The target is a bacterial PemK-like family protein.

Target sequence: MMSEPYPTFSLVRVPFPFTDRTTMKRRPALVVSAPHFQSNSGHLVLAMVTSATKSSWPLDWSIQELEGTGLPKPCMVRLKLFSLDERLILNGLGALAKSDRIGVAECLRQLLPLQ

Starting binder sequence: SDEERRRALREFYRFLRREYGPYAAFLLELLLSGEPRERRNFLRKLREIARRMEDPEEARRFRRRMRRLFPEWSDE

Co-folded model of the target and the binder:
Amino acid sequence: MMSEPYPTFSLVRVPFPFTDRTTMKRRPALVVSAPHFQSNSGHLVLAMVTSATKSSWPLDWSIQELEGTGLPKPCMVRLKLFSLDERLILNGLGALAKSDRIGVAECLRQLLPLQ
Amino acid sequence: SDEERRRALREFYRFLRREYGPYAAFLLELLLSGEPRERRNFLRKLREIARRMEDPEEARRFRRRMRRLFPEWSDE
Repeated sequence: MMSEPYPTFSLVRVPFPFTDRTTMKRRPALVVSAPHFQSNSGHLVLAMVTSATKSSWPLDWSIQELEGTGLPKPCMVRLKLFSLDERLILNGLGALAKSDRIGVAECLRQLLPLQ
Repeated sequence: SDEERRRALREFYRFLRREYGPYAAFLLELLLSGEPRERRNFLRKLREIARRMEDPEEARRFRRRMRRLFPEWSDE
């Protein structure tokens, strides 16, 4: 891992943003923002990581290689993107393997058709 | 005293709400009863915030509040 900002495609543990103030839970998430965005803004853009096997979201990516990720079981990346203050990152977990980075990058390209 | 601690907690919670919005309750619980590593890590982040406070009186009140609430707090 780099010293202070998290590299793109790092896995981190965060408080889950969908629960009320009384039911927030710790969840894994995938960093999809560039390190310089974190350095300059103090925020990251993250994708959800979920162990749910049934998908109701387009562009889910099933993680193929768990070694190095810090995930305890098979998960998928869900492109339900959110931003988070870096001060709320609880800890690093690991990073995606190269093949999974390529897969997620393609999913992101389809989500965000950049010219 | 118990009353002084409750007042300190209320003021700290208001600070957390201003700084972290909907995460404030989670962060308060983390600091009061979370794992030691998580608590130390977040306390370190709060020390950085205190160092950056522009108003010296606000910084002193904040540090005094933190000392009252958290035995492991250091102004450093």

All structures and binding effects here were computed rather than measured, and they may be mistaken.

## Candidate 1

The first edits to the binder were Y13H+E38K+F42R. E38, on helix 3, had formed a salt bridge with target R26, F42 had grazed target R87, and Y13 had no steady partner. What followed for predicted binding was impairment, so the starting design remained the running best.

The candidate could not be placed reliably on the target. A lysine facing an arginine may have caused repulsion, although that edit was not tested alone.

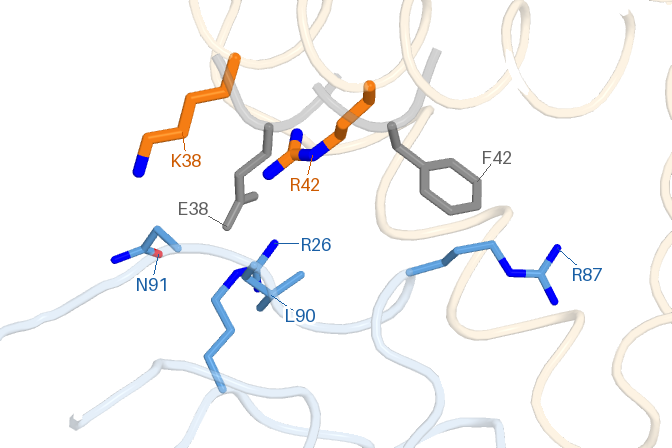
E38K+F42R overlaid on the earlier pose near target R26 and R87, with old side chains gray, new ones orange and target residues blue. Dashes in these pictures mark polar contacts in a single prediction; a bond that most other predictions lack is treated as absent in the text.

## Candidate 2

In D2S+E48R+I49T, only I49 had been in steady contact, resting against target R87. The computed call was that binding was up, and this became the running best.

Binder R48 hydrogen-bonded to the backbone of target M1, while S2 and T49 made no lasting contact. The binder's unedited K45 gained a hydrogen bond to the backbone of target I89. These new bonds may explain the gain, but no single edit could be credited.

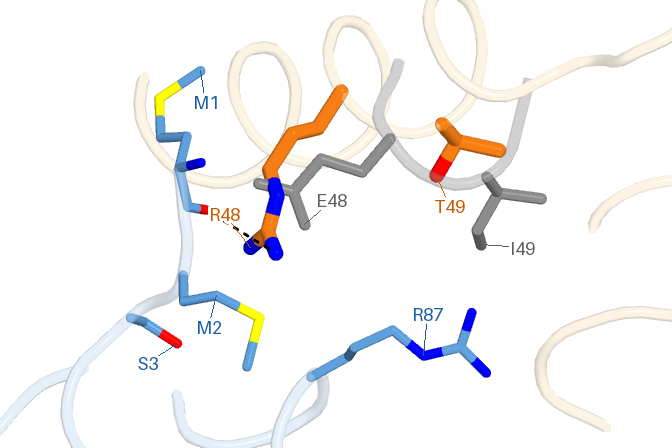
E48R+I49T beside target M1, M2, S3 and R87.

## Candidate 3

E19H+L27I+K45E altered three contacts: E19's salt bridge with target R87, L27's packing against target L88, and K45's hydrogen bonds to the target backbone at R87 and I89. The bottom line was poorer predicted binding, and the edits were dropped.

No dependable binding geometry emerged. Glutamate cannot donate hydrogen bonds as lysine does, and histidine lacks the negative charge that pairs with arginine, so either loss could have mattered.

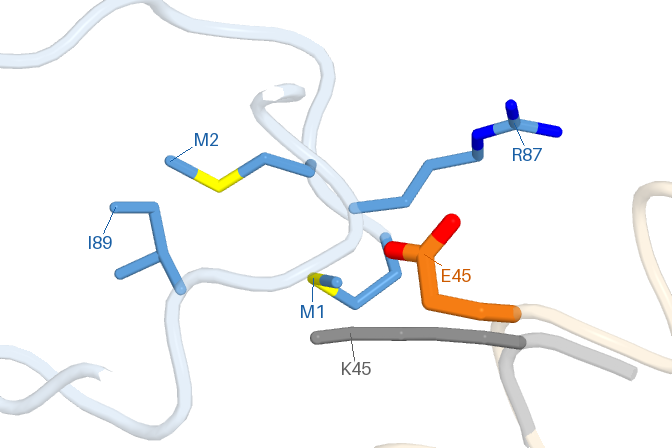
K45E near target R87 and I89.

## Candidate 4

The binder was changed by Y20Q+F26W+R48V. Y20 had lain against target R87 and L88, F26 against target P15, M24, R26 and L90, and R48 had bonded to target M1. A large predicted impairment followed, and the running best stood.

The candidate's position on the target was uncertain. Glutamine removed an aromatic face and tryptophan may have crowded its site, but their effects could not be separated.

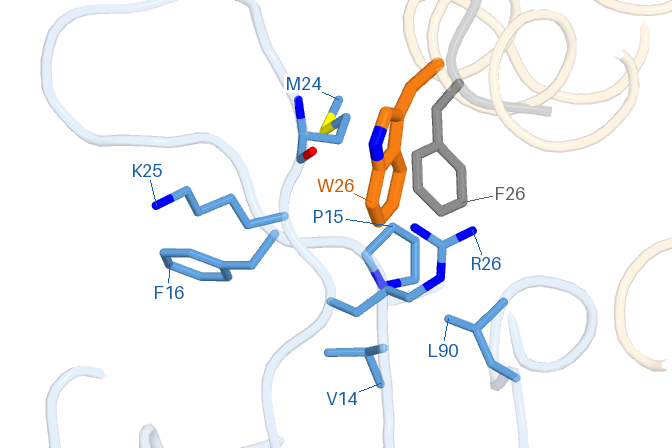
F26W overlaid on the earlier pose among target P15, M24, R26 and L90.

## Candidate 5

Next came Y20F+P22K+L27D. Y20 had contacted target R87 and L88, the loop residue P22 had brushed target M24, and L27 had covered target L88. The call was that modelled binding was sharply down, and the candidate was set aside.

There was no trustworthy complex to inspect. L27D was a plausible cause, since holding a carboxylate against a leucine strips away water without supplying a polar partner.

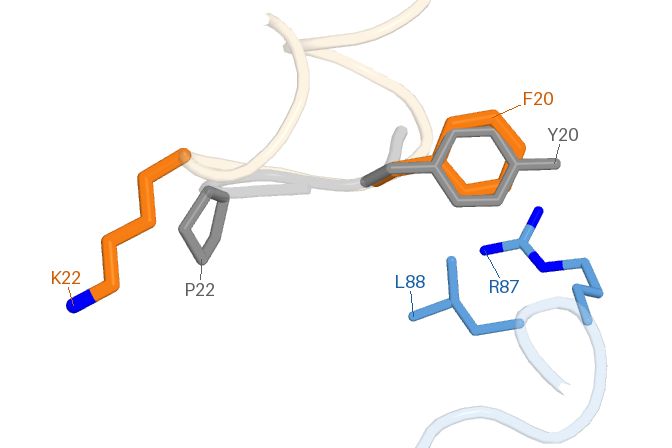
Y20F+P22K overlaid on the earlier pose, with target R87 and L88.

## Candidate 6

F26Y added one hydroxyl to the helix 2 ring that sat among target P15, M24, R26 and L90. The bottom line was much poorer predicted binding, so F26 stayed.

The candidate found no convincing placement, and this time a single edit was responsible. The largely nonpolar site probably offered the hydroxyl too little room or no hydrogen-bond partner. Even a conservative edit can be costly where packing is close.

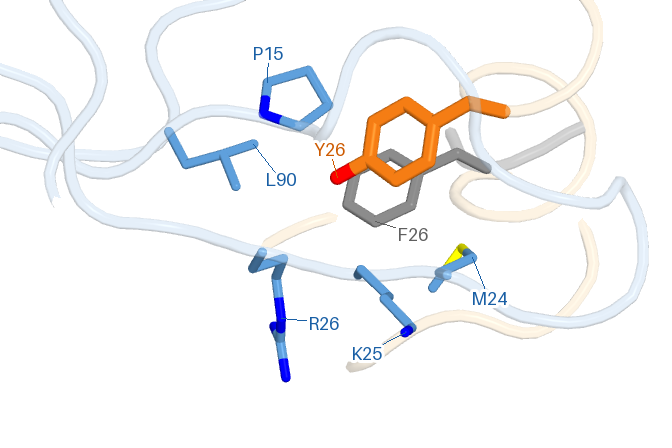
F26Y among target P15, M24, R26 and L90.

## Candidate 7

Y23V+F26V+R48I replaced both rings that had shared target P15 and M24, along with the arginine bonded to target M1. Y23 had also reached target L84 and L88. What followed was a severe impairment of computed binding, and nothing was kept.

The bound arrangement was unresolved. Valine is hydrophobic, but it was probably too short to cover the same surface, and it also favors helices less.

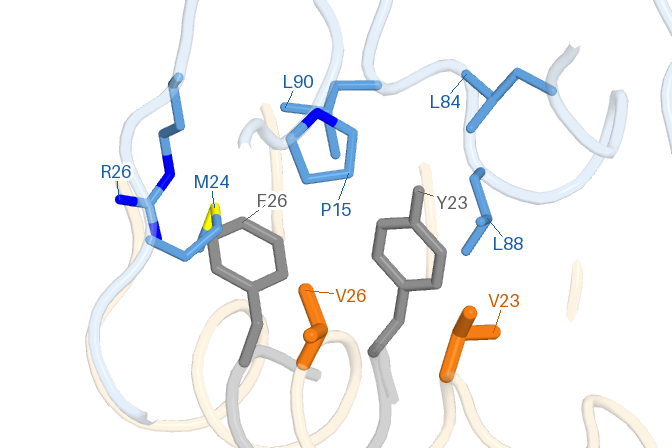
Y23V+F26V facing target P15, M24, L84, L88 and L90.

## Candidate 8

In A25G+R52E, A25 on helix 2 had no steady target contact, and R52 on helix 3 had only skimmed target M2. The prediction was that binding was up, and both edits entered the running best.

Neither new residue engaged the target consistently, so the contacts did not explain the improvement.

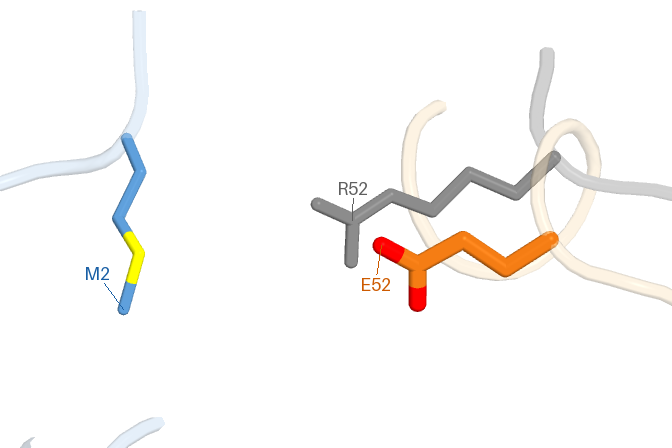
R52E near target M2.

## Candidate 9

Y23K+R48L+T49D removed the ring lying on target P15, M24, L84 and L88. By now R48 only grazed target M2, and T49 grazed target R87. The bottom line was far poorer modelled binding, and the running best was unchanged.

No reliable contacts could be assigned. A charged lysine would be expected to suit that hydrophobic patch badly, though the other edits may have contributed.

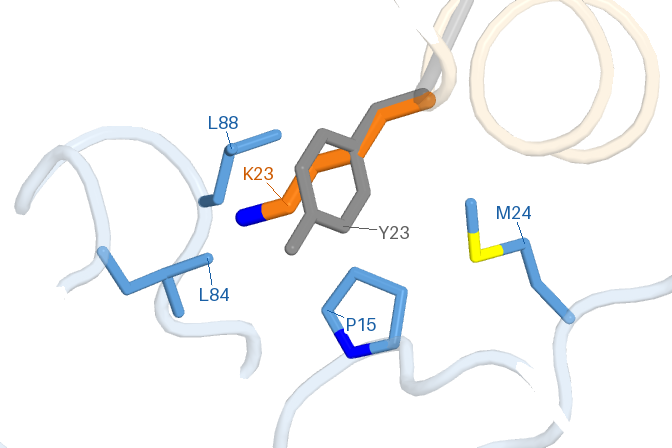
Y23K overlaid on the earlier pose at target P15, M24, L84 and L88.

## Candidate 10

The binder was changed by E38D. In the running best, E38 had formed salt bridges with target R13 and R26 and packed against the latter. The predicted result was a large impairment, so E38 was retained.

D38 kept both salt bridges but lost the packing, while binder N41 gained a hydrogen bond to the backbone of target L90. Charge alone apparently did not suffice: glutamate's extra methylene may have supplied useful reach and contact surface.

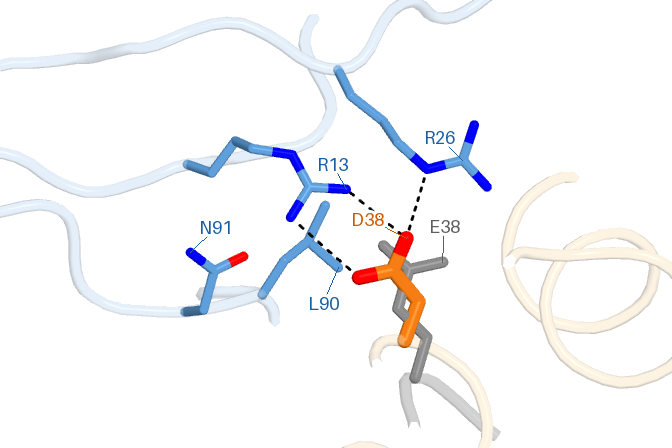
E38D with target R13, R26 and L90.

## Candidate 11

E19I+E38K replaced two acids, E19 paired with target R87 and E38 with target R13 and R26. The computed call put binding far down, and both edits were discarded.

As with the earlier candidate carrying E38K, no credible complex appeared. This was consistent with the target's arginines favoring acidic partners, without showing which loss mattered more.

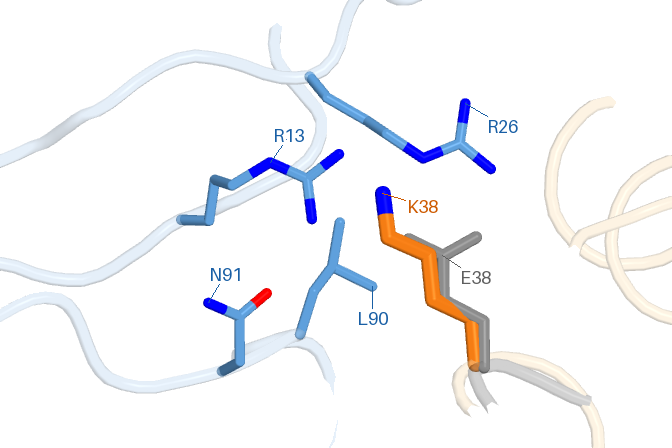
E38K overlaid on the earlier pose beside target R13 and R26.

## Candidate 12

P22K+E57R+R65I combined a loop position that had lightly touched target M24 with two helix 4 positions lacking steady contacts. The bottom line was improved predicted binding, and all three edits were carried forward.

K22 packed against target M24, and binder Y20 gained a hydrogen bond to target R87, while R57 and I65 stayed unengaged. Lysine's long hydrocarbon stem may have suited the methionine, but its contribution was not isolated.

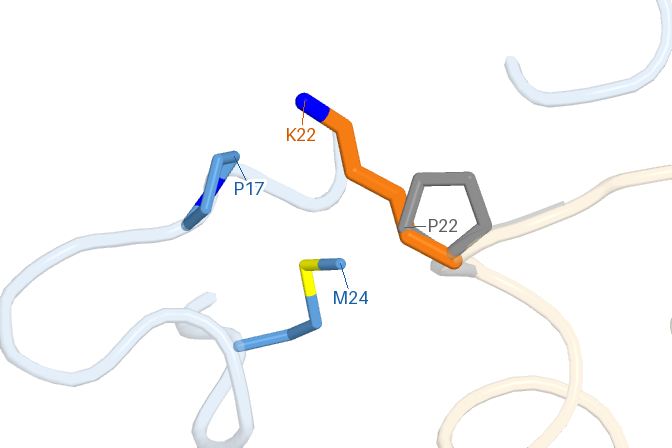
P22K beside target P17 and M24.

## Candidate 13

K22E+R48Q changed the lysine resting on target M24 and an arginine at the fringe of target M2 and S3. Essentially no net effect on modelled binding followed, and the running best was kept.

E22 formed a salt bridge with target R21, and Q48 had no steady partner. The loop may simply have traded one contact for another of similar worth.

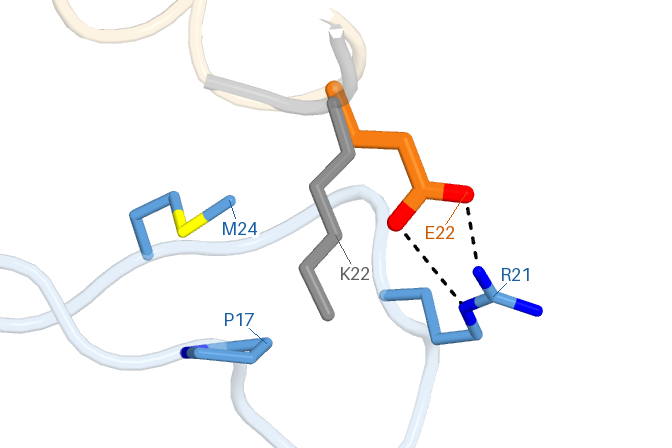
K22E near target P17, R21 and M24.

## Candidate 14

L43Q put a polar side chain at a helix 3 position with no steady target contact. The call was that predicted binding was about flat, and the edit was not adopted.

Q43 made no lasting contact either. Binder E38 lost its packing on target R26 at little apparent cost, which cautioned against blaming the E38D result on lost packing alone.

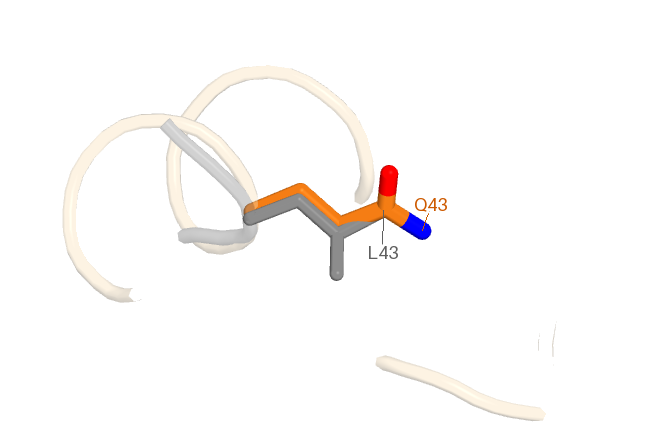
L43Q, with no target residue close enough to be drawn.

## Candidate 15

Y23I+L27Y+L30M reshaped helix 2. Y23 had covered target P15, M24, L84 and L88, L27 had met target L88, and L30 had brushed target R26 and L90. The bottom line was much poorer computed binding, and the edits were rejected.

The candidate had no well-defined position on the target. All three replacements could offer hydrophobic surface, which suggested that this face also depended on shape.

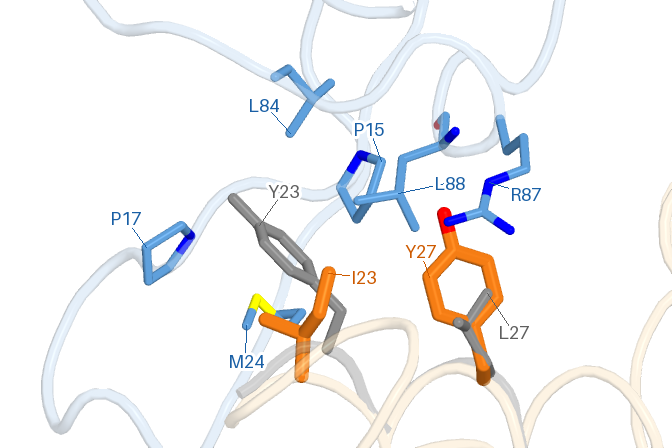
Y23I+L27Y overlaid on the earlier pose near target P15, M24, L84 and L88.

## Candidate 16

The binder was changed by Y20F alone. Y20, on helix 1, had packed against target R87 and L88 and hydrogen-bonded to that arginine. What followed was a large predicted enhancement, giving a new running best.

F20 kept both packing partners and added target D85, while binder T49 gained a hydrogen bond to target R87. Removing the hydroxyl may have let the ring settle better. With Y20F and P22K both now accepted, L27D looked the likeliest cause of candidate 5's decline.

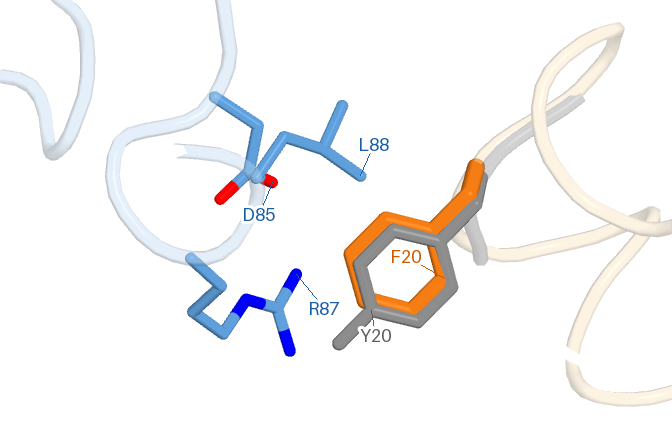
Y20F against target D85, R87 and L88.

## Candidate 17

K45R replaced a lysine that had packed against target R87 and bonded to the target backbone at R87 and I89. The modelled call was that binding was down, so K45 stayed.

R45 preserved those contacts, and binder R48 even gained a salt bridge with target E86. The contacts therefore did not account for the loss.

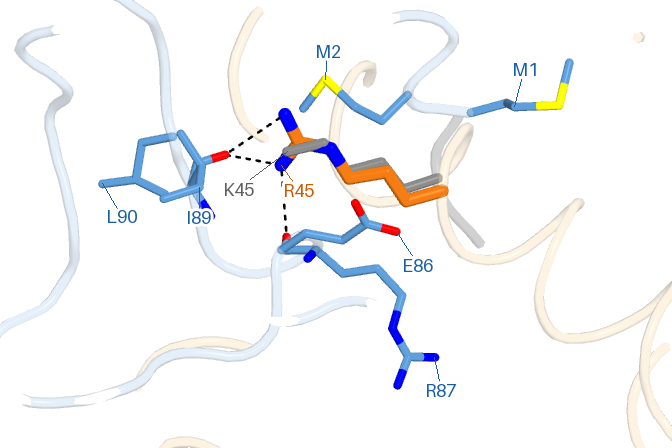
K45R near target E86, R87 and I89.

## Candidate 18

In R17D+F20Y+R44Q, F20 had lain on target D85, R87 and L88, while neither binder arginine had a steady target partner. The bottom line was far poorer predicted binding, and the running best held.

No secure placement was found. Restoring the hydroxyl presumably undid the gain from Y20F, but earlier designs had docked with tyrosine there, so the other edits may have added to the loss.

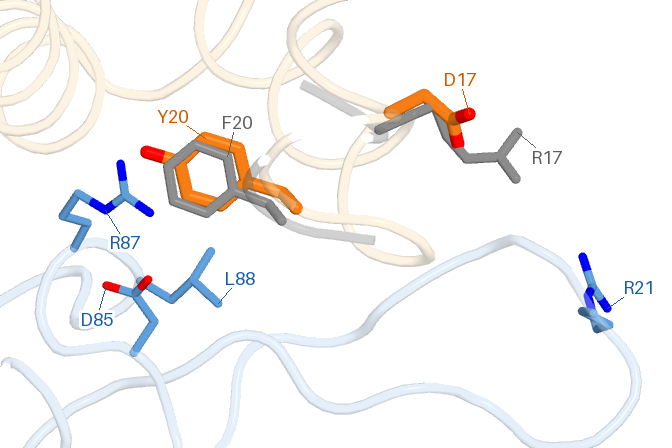
R17D+F20Y with target R21, D85, R87 and L88.

## Candidate 19

The binder was changed by Y13F+L30Y+T49I. Y13 had no steady contact, L30 had skimmed target R26 and L90, and T49 had hydrogen-bonded to target R87. A large impairment of computed binding followed, and the edits were not kept.

Y30 packed against target R26 and L90, I49 rested on target R87 without the hydrogen bond, and F13 remained unengaged. The lost bond or the added bulk at position 30 may have outweighed the new packing.

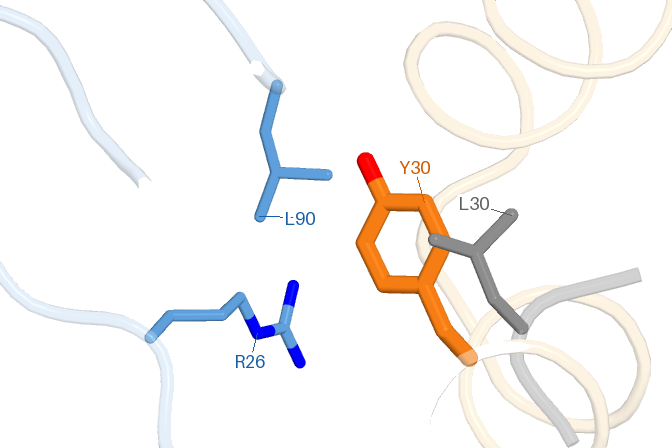
L30Y beside target R26 and L90.

## The overall best and what the target wants

Candidate 16 was the overall best, with far better predicted binding than the start and a confidently modelled interface. It carried D2S+Y20F+P22K+A25G+E48R+I49T+R52E+E57R+R65I.

Final binder sequence: SSEERRRALREFYRFLRREFGKYAGFLLELLLSGEPRERRNFLRKLRRTAREMEDPREARRFRRIMRRLFPEWSDE

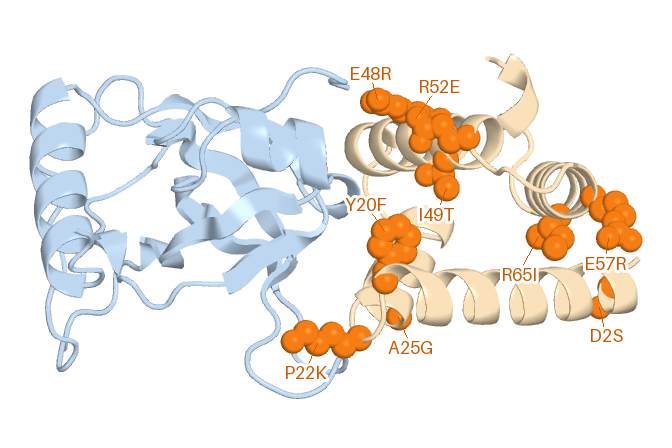
The whole final complex, with the target pale blue, the binder pale orange and side chains that differ from the start as orange spheres.

The predictions favored a closely fitted hydrophobic center. Binder Y23 and F26 covered the target patch of P15, M24, L84, L88 and L90, with binder L27 on target L88 and binder F20 on target D85, R87 and L88. Single edits supported phenylalanine over tyrosine at both 20 and 26.

Around that center, they favored specific polar partners: glutamate over aspartate at binder position 38, facing target R26, and lysine over arginine at 45, bonding to the target backbone. Binder E19 and T49 both engaged target R87, though the evidence for them came from combined edits. Positions 22 and 43 appeared more tolerant.

The predictions argued against resizing the central side chains, placing charge at binder positions 23 or 27, and reversing it at 38 or 45, although those warnings also rested on combined edits.